# Side-chain swaps in a minibinder against an NPC2-like protein

The target is NPC intracellular cholesterol transporter 2-like from Bolinopsis microptera, possibly a single domain of it.

Target sequence: MVSPRTFLFLFFSLCVCYGVDLAHKDCGSTGEVIKVFSEDCADPVCKAKKGHSYQIQMEFKPAGQVTTLKALLYGVISGIPIPFPLPQPDGCVACGNVCPISAATDSTYSAALKVESAYPAIKIVSRWILQDQDSVKVICIEIPVVIIS

Starting minibinder: NSHRVKDKNGIVEDAKVIIQISEDEVKVIIVLILKSGRPLMHLIEDFREVDEFEGTKYFKLNDKFKAEVKGKIRRLDNGKYDVDVDVEVLPIQ

Predicted starting complex, target first:
Amino acid sequence: MVSPRTFLFLFFSLCVCYGVDLAHKDCGSTGEVIKVFSEDCADPVCKAKKGHSYQIQMEFKPAGQVTTLKALLYGVISGIPIPFPLPQPDGCVACGNVCPISAATDSTYSAALKVESAYPAIKIVSRWILQDQDSVKVICIEIPVVIIS
Amino acid sequence: NSHRVKDKNGIVEDAKVIIQISEDEVKVIIVLILKSGRPLMHLIEDFREVDEFEGTKYFKLNDKFKAEVKGKIRRLDNGKYDVDVDVEVLPIQ
């Protein structure tokens, strides 16, 4: 039997895991960006410690029907885009989305990004692109990150 | 600015040298993109009072191979950088 105090601890822990809204800039989204956040960041500009992983989450509504959804990530350093492979780039598999996604349907994409220990302490812009079956950018957002020791 | 990659084993798909300038610092970063698609990012040099770097650094690529990076990096009078980097993929042995 779970005690009342044990139950309160569980509820409190769940409430603390909502995360922080992240600063971001639109780069050509045709859909509506609703929320961009991380439970692993403490500030709107995420300070990402080397050797740690950071869950980045975005909520959106596509402007039209989406039958396939492909996620792409670039790390942009001084304007130079570096492709970073995503663990699950198929947005129809990720995050419980069921394709086809109807227009204006609340949808989510998220990925855990590992900051490798060998990475330098630099400023990087993460550019997230979700493309539909016609290579239309349903989402294009740029999220600044500072890699720290 | 130029770079050359010598890679008999096809481990490195692409190499980029990136210069990040902030108020007090200039960071020279090498990015090695492996055939797997995995980017490896390393700091070659971070300088504030030194206008040039020349040297050799080694970075692990995987369990079998490392990258030897030989670089000459110099700040020009116009504020741009002259960068000459050679990358050779070598067995760790």

All structures and all shifts in binding described here come from computation, not from experiment.

1. The first design combines I19V and H42F. In the starting binder, Ile19 on strand 2 makes a backbone hydrogen bond to target Ser78, and His42 on strand 4 grazes target Ala118 and Pro120. The pair is predicted to boost binding and becomes the incumbent. Val19 keeps the hydrogen bond and Phe42 settles against Ala118, although binder Ile18 loses target Ile82. A phenyl ring plausibly suits this nonpolar patch better than an imidazole, but neither swap is tested alone.

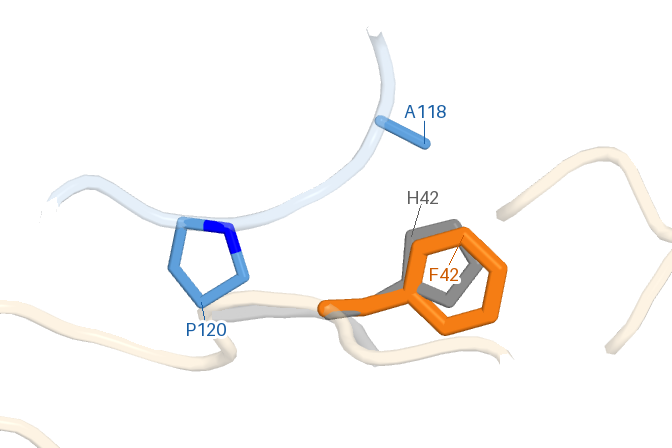
H42F beside target Ala118 and Pro120, with the old side chain gray, the new one orange and target residues blue. Only one of the repeated predictions is pictured each time, with dashes for its possible hydrogen bonds; the text counts only contacts that most of the models share.

2. Next come V31I and F42W, where binder Val31 on strand 3 rests on target Ile82 and Phe42 on target Ala118. This design is predicted to bind more weakly than the incumbent. Ile31 still meets Ile82, but Trp42 finds no lasting partner. The binder gains contacts through Gln20 and Leu43, yet loses its hydrogen bonds to the backbone of target Ala121 and Lys123, and its Ile29 leaves target Pro120. The added bulk may nudge the binder out of position.

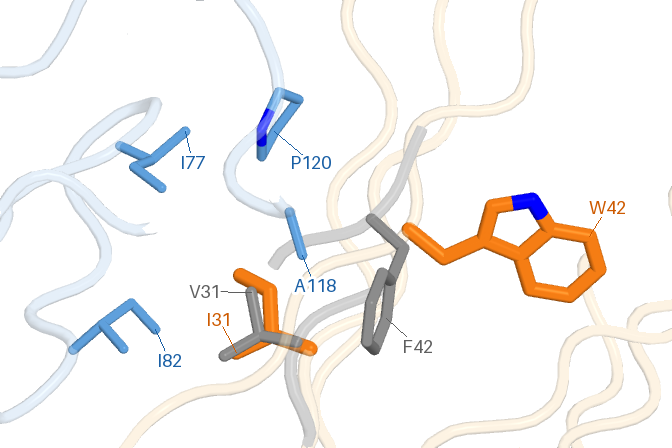
V31I and F42W with target Ile77, Ile82, Ala118 and Pro120.

3. K27E and L43F replace binder Lys27, which hydrogen-bonds to the backbone of target Ala121, and Leu43, which only brushes target Pro120. The swaps are expected to reduce affinity. Phe43 does lie against target Pro120 and Ile122, but Glu27 hardly reaches the target, and binder Gln20 trades its bond to target Lys123 for one to Ser78. A carboxylate cannot donate a hydrogen bond to a backbone carbonyl as lysine can, and the new packing apparently fails to compensate.

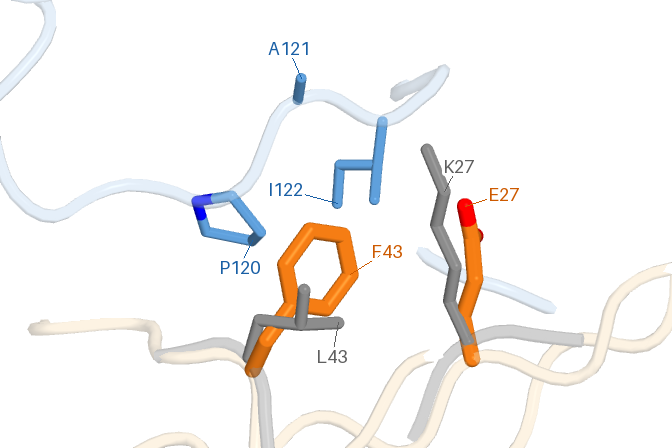
L43F and K27E near target Pro120, Ala121 and Ile122.

4. On strand 2, K16L and I18L alter Lys16, which lies against target Ile82, and Ile18, which covers target Ile77 and Ile80. The combination is predicted to be deleterious. Leu18 keeps both partners, whereas Leu16 only skims Ile80 and Ile82, and binder Ile33 comes off target Pro83. Leucine looks a natural match for isoleucines, but lysine's long methylene chain probably reaches a surface that the shorter, branched residue cannot.

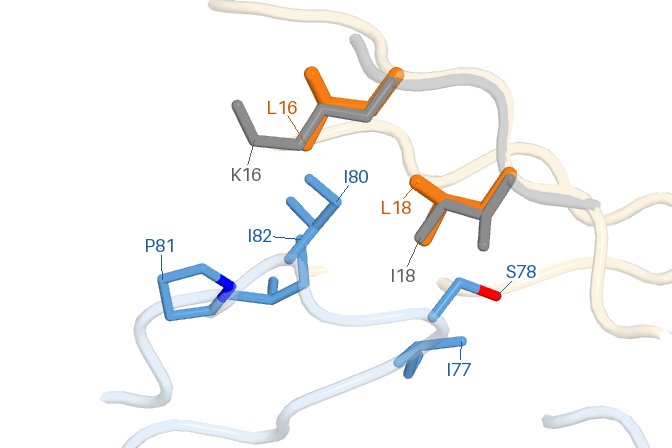
I18L and K16L along target Ile77, Ile80 and Ile82.

5. M41R and F42V change neighbours on strand 4. Binder Met41 nestles among target Phe84, Tyr119, Pro120 and Ile124, while Phe42 sits on target Ala118. Binding is predicted to diminish sharply. The binder can no longer be placed on the target with confidence, so there are no new contacts to interpret. Burying a charge in that hydrophobic hollow is a likely cause, though losing the ring at 42 may contribute.

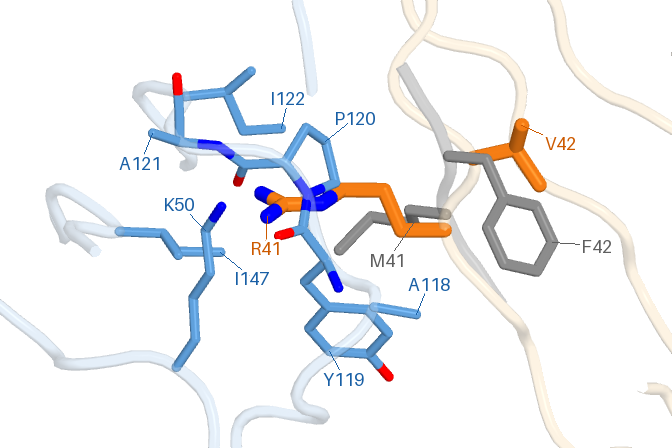
M41R and F42V, laid onto the incumbent's pose, with target Ala118, Tyr119, Pro120 and Ile122.

6. F42V now appears with K16T, replacing the binder side chains that contact target Ala118 and Ile82, respectively. The design is predicted to bind far more weakly than the incumbent. Thr16 has only a glancing contact with target Ile80, Val42 does little more at target Ala118 and Pro120, and binder Ile33 again loses target Pro83. Both replacements seem too short to cover their part of the surface.

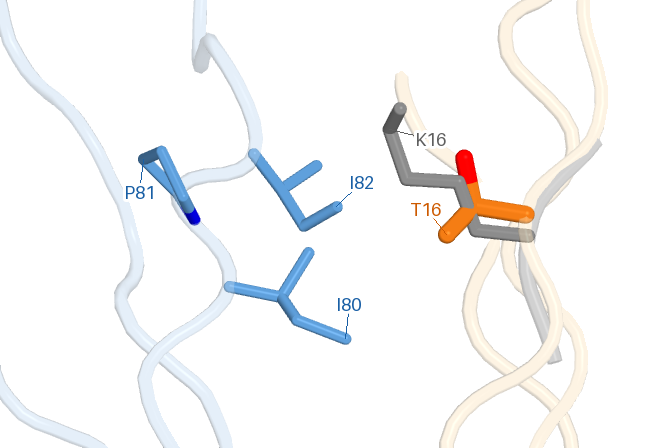
K16T beside target Ile80, Pro81 and Ile82.

7. V19I restores the starting residue opposite target Ser78, and P39I replaces a binder proline that touches target Ile82 and Phe84 and makes a backbone hydrogen bond to target Tyr119. Reduced affinity is expected. Both new residues retain those contacts, so the local picture does not explain the result. Further off, binder Ile33 loses target Pro83, Met41 shifts from target Ile124 to Ile122, and Gln20 gains packing against target Lys123. Proline's ring may help hold strand 4 in a useful shape.

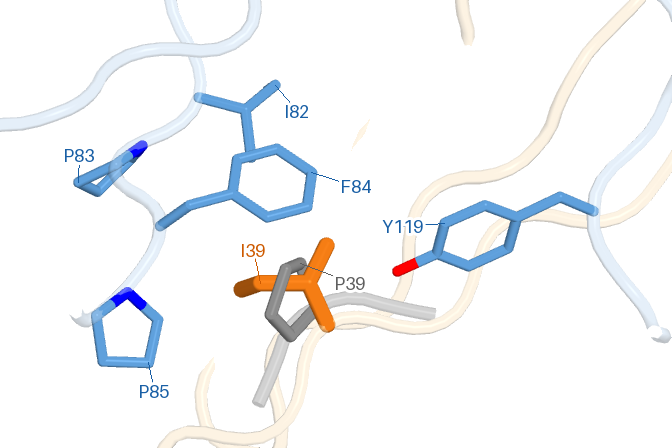
P39I among target Ile82, Pro83, Phe84 and Tyr119.

8. K27H is paired with L40F. Binder Lys27 supplies the bond to the backbone of target Ala121, and Leu40 lies at the fringe of target Glu116 and Tyr119. Together the swaps are predicted to be strongly deleterious. His27 leans on target Ile122 without making the hydrogen bond, Phe40 scarcely meets Tyr119, and binder Ile29 slips off target Pro120. As in design 3, the results suggest that position 27 needs a donor with lysine's reach.

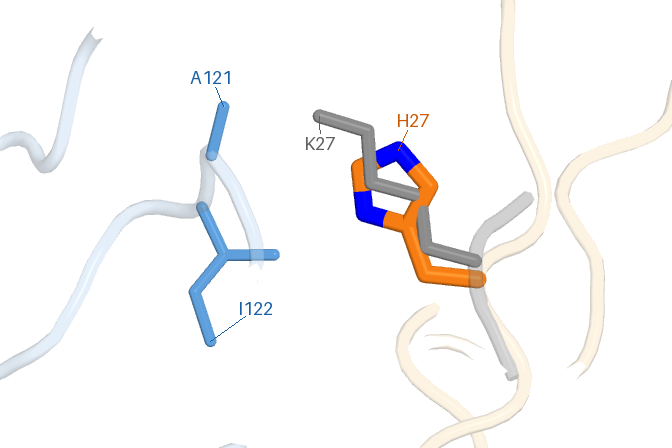
K27H next to target Ala121 and Ile122.

9. R38Y and L43W put aromatic rings in place of binder Arg38, which forms a salt bridge with target Glu116, and Leu43, at the edge of target Pro120. This is expected to reduce affinity greatly. Tyr38 lies against Glu116 and hydrogen-bonds to it, while Trp43 gains nothing for its size. The contacts of binder Ile33 with target Pro83 and binder Met41 with target Ile124 also go. A neutral hydrogen bond is probably a poor substitute for the charge pair, although the tryptophan may share the blame.

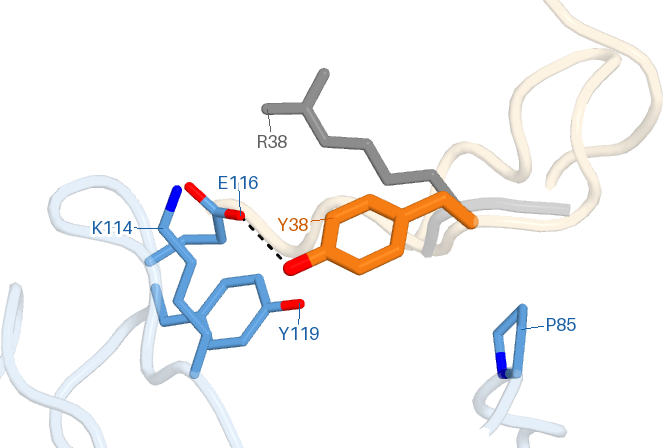
R38Y with target Pro85, Lys114, Glu116 and Tyr119.

10. P39M and M41Q act on the two binder residues that share target Phe84 and Tyr119, with Pro39 also touching target Ile82 and Met41 reaching target Pro120 and Ile124. Much weaker binding is predicted. Met39 keeps proline's contacts and adds packing on Tyr119, and binder Leu40 picks up target Glu116, but Gln41 gives up Phe84 and Ile124. Taken with design 5, this suggests that the hollow disfavors polar side chains, charged or not. Removing the proline may cost something too.

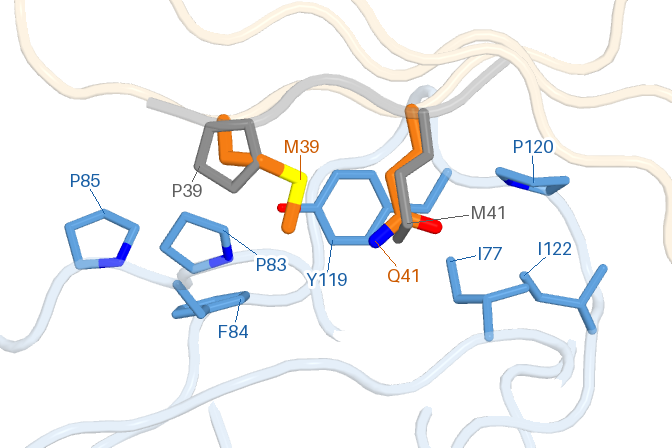
M41Q and P39M with target Phe84, Tyr119, Pro120 and Ile122.

11. I18L and P39L introduce leucines where binder Ile18 meets target Ile77 and Ile80, and where Pro39 meets target Ile82, Phe84 and Tyr119. The pair is predicted to diminish binding markedly. Those contacts all persist and Leu18 even adds Ile82, while binder Ile33 once more parts from target Pro83. That hardly accounts for so large a drop. Backbone shape may matter, since every design lacking Pro39 fares worse, though each carries a second swap.

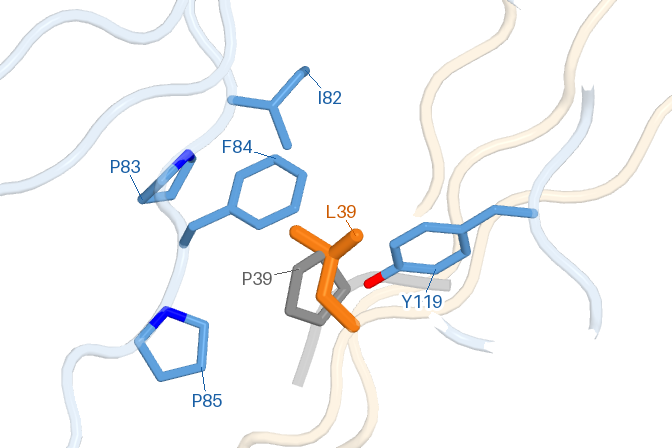
P39L among target Ile82, Pro83, Phe84 and Tyr119.

12. H3L on strand 1 and V50Q in a loop change binder residues that have no persistent contact with the target. The swaps are expected to enhance affinity, and this design becomes the incumbent, carrying Val19 and Phe42 with it. Neither new residue engages the target, and binder Met41 actually loses target Ile124, so the contacts offer no explanation. An effect on the binder's own fold is possible.

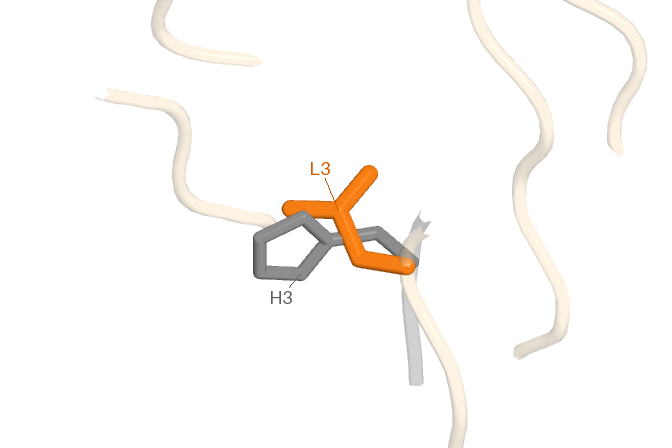
H3L, with no target residue close enough to be drawn.

13. S22D and L40V involve binder Ser22, which has no regular partner on the target, and Leu40, which lightly touches target Glu116 and Tyr119. The result is predicted to be neutral, and the incumbent stays. Asp22 forms a salt bridge with target Lys123, and Val40 falls out of contact. Binder Pro39 gains packing on target Ile82 but loses its backbone bond to Tyr119. The gains and losses may cancel, or the new salt bridge may be too exposed to water to add much.

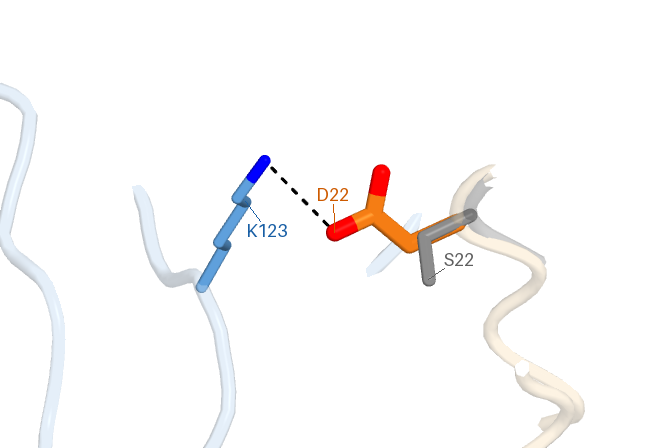
S22D beside target Lys123.

14. V19I is tried with I21E. Binder Val19 holds target Ser78 through its backbone, and Ile21 makes no sustained contact with the target. Predicted binding is essentially unchanged, so neither swap is kept. Ile19 preserves the hydrogen bond, Glu21 stays clear of the target, and binder Gln20 adds packing on target Lys123. A main-chain interaction should care little about valine versus isoleucine, which hints, without proof, that H42F mattered more in design 1.

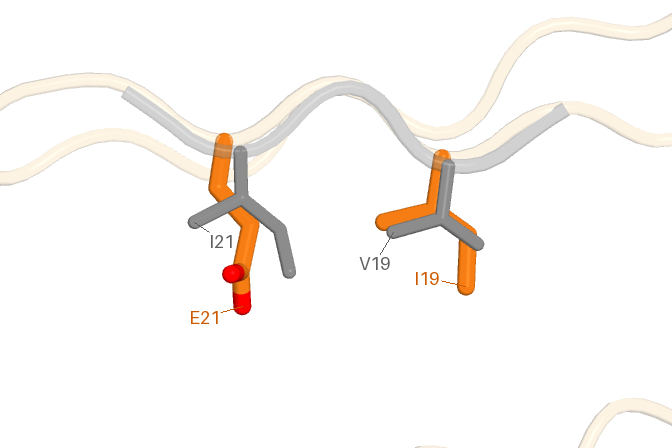
V19I and I21E, with no target residue near enough to be drawn.

15. K16Y accompanies V19I. In the incumbent, Lys16 stretches across target Ile80 and Ile82, and Val19 bonds to target Ser78. The design is predicted to bind much more weakly. Tyr16 retains only Ile80, and Ile19 is left just grazing Ser78. The binder's hydrogen bonds to the backbone of target Ala121 and Lys123 disappear, as does the contact of its Ile29 with target Pro120. Because Ile19 keeps its bond in other designs, the rigid tyrosine ring is the likelier cause, perhaps by tilting the whole sheet.

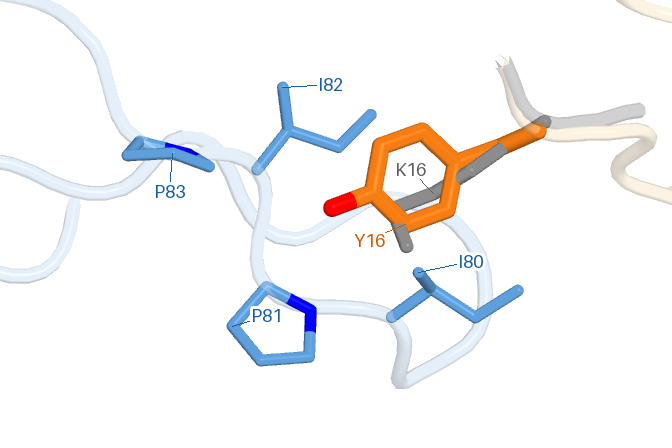
K16Y with target Ile80, Pro81, Ile82 and Pro83.

The best design overall is design 12, which carries H3L, I19V, H42F and V50Q. It is predicted to bind more tightly than the starting binder, and its interface is modelled with confidence.

Final sequence: NSLRVKDKNGIVEDAKVIVQISEDEVKVIIVLILKSGRPLMFLIEDFREQDEFEGTKYFKLNDKFKAEVKGKIRRLDNGKYDVDVDVEVLPIQ

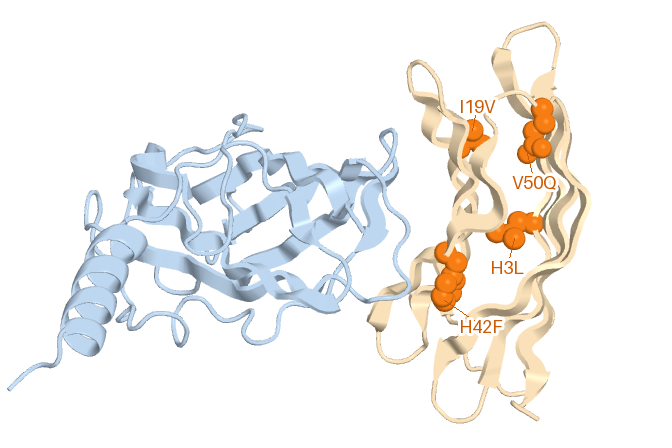
The whole final complex, with the target pale blue, the binder pale orange and the side chains that differ from the start as orange spheres.

The predictions favor a binder that lays a mostly hydrophobic sheet over two stretches of the target, Ile77 to Phe84 and Ala118 to Ile122. Binder Ile18, Val31 and Ile33 supply branched aliphatic side chains to the first stretch, helped by the long, flexible Lys16, while binder Ile29 and Phe42 cover the second. Between the stretches, the favored binder residues are proline at 39 and a flexible, nonpolar methionine at 41. Polar anchors complete the interface: the backbone of binder Val19 to target Ser78, the donors Gln20 and Lys27 to the target backbone at Lys123 and Ala121, and the positive Arg38 to target Glu116.

Since the swaps all come in pairs, the preference at any one position remains an inference. The predictions argue against polar residues at binder position 41, shorter or aromatic ones at 16, valine or tryptophan at 42, and replacing Lys27, Arg38 or Pro39. Designs with aromatic rings at 40 or 43 also fare poorly, and new contacts bring no predicted gain when an existing polar anchor is lost along the way.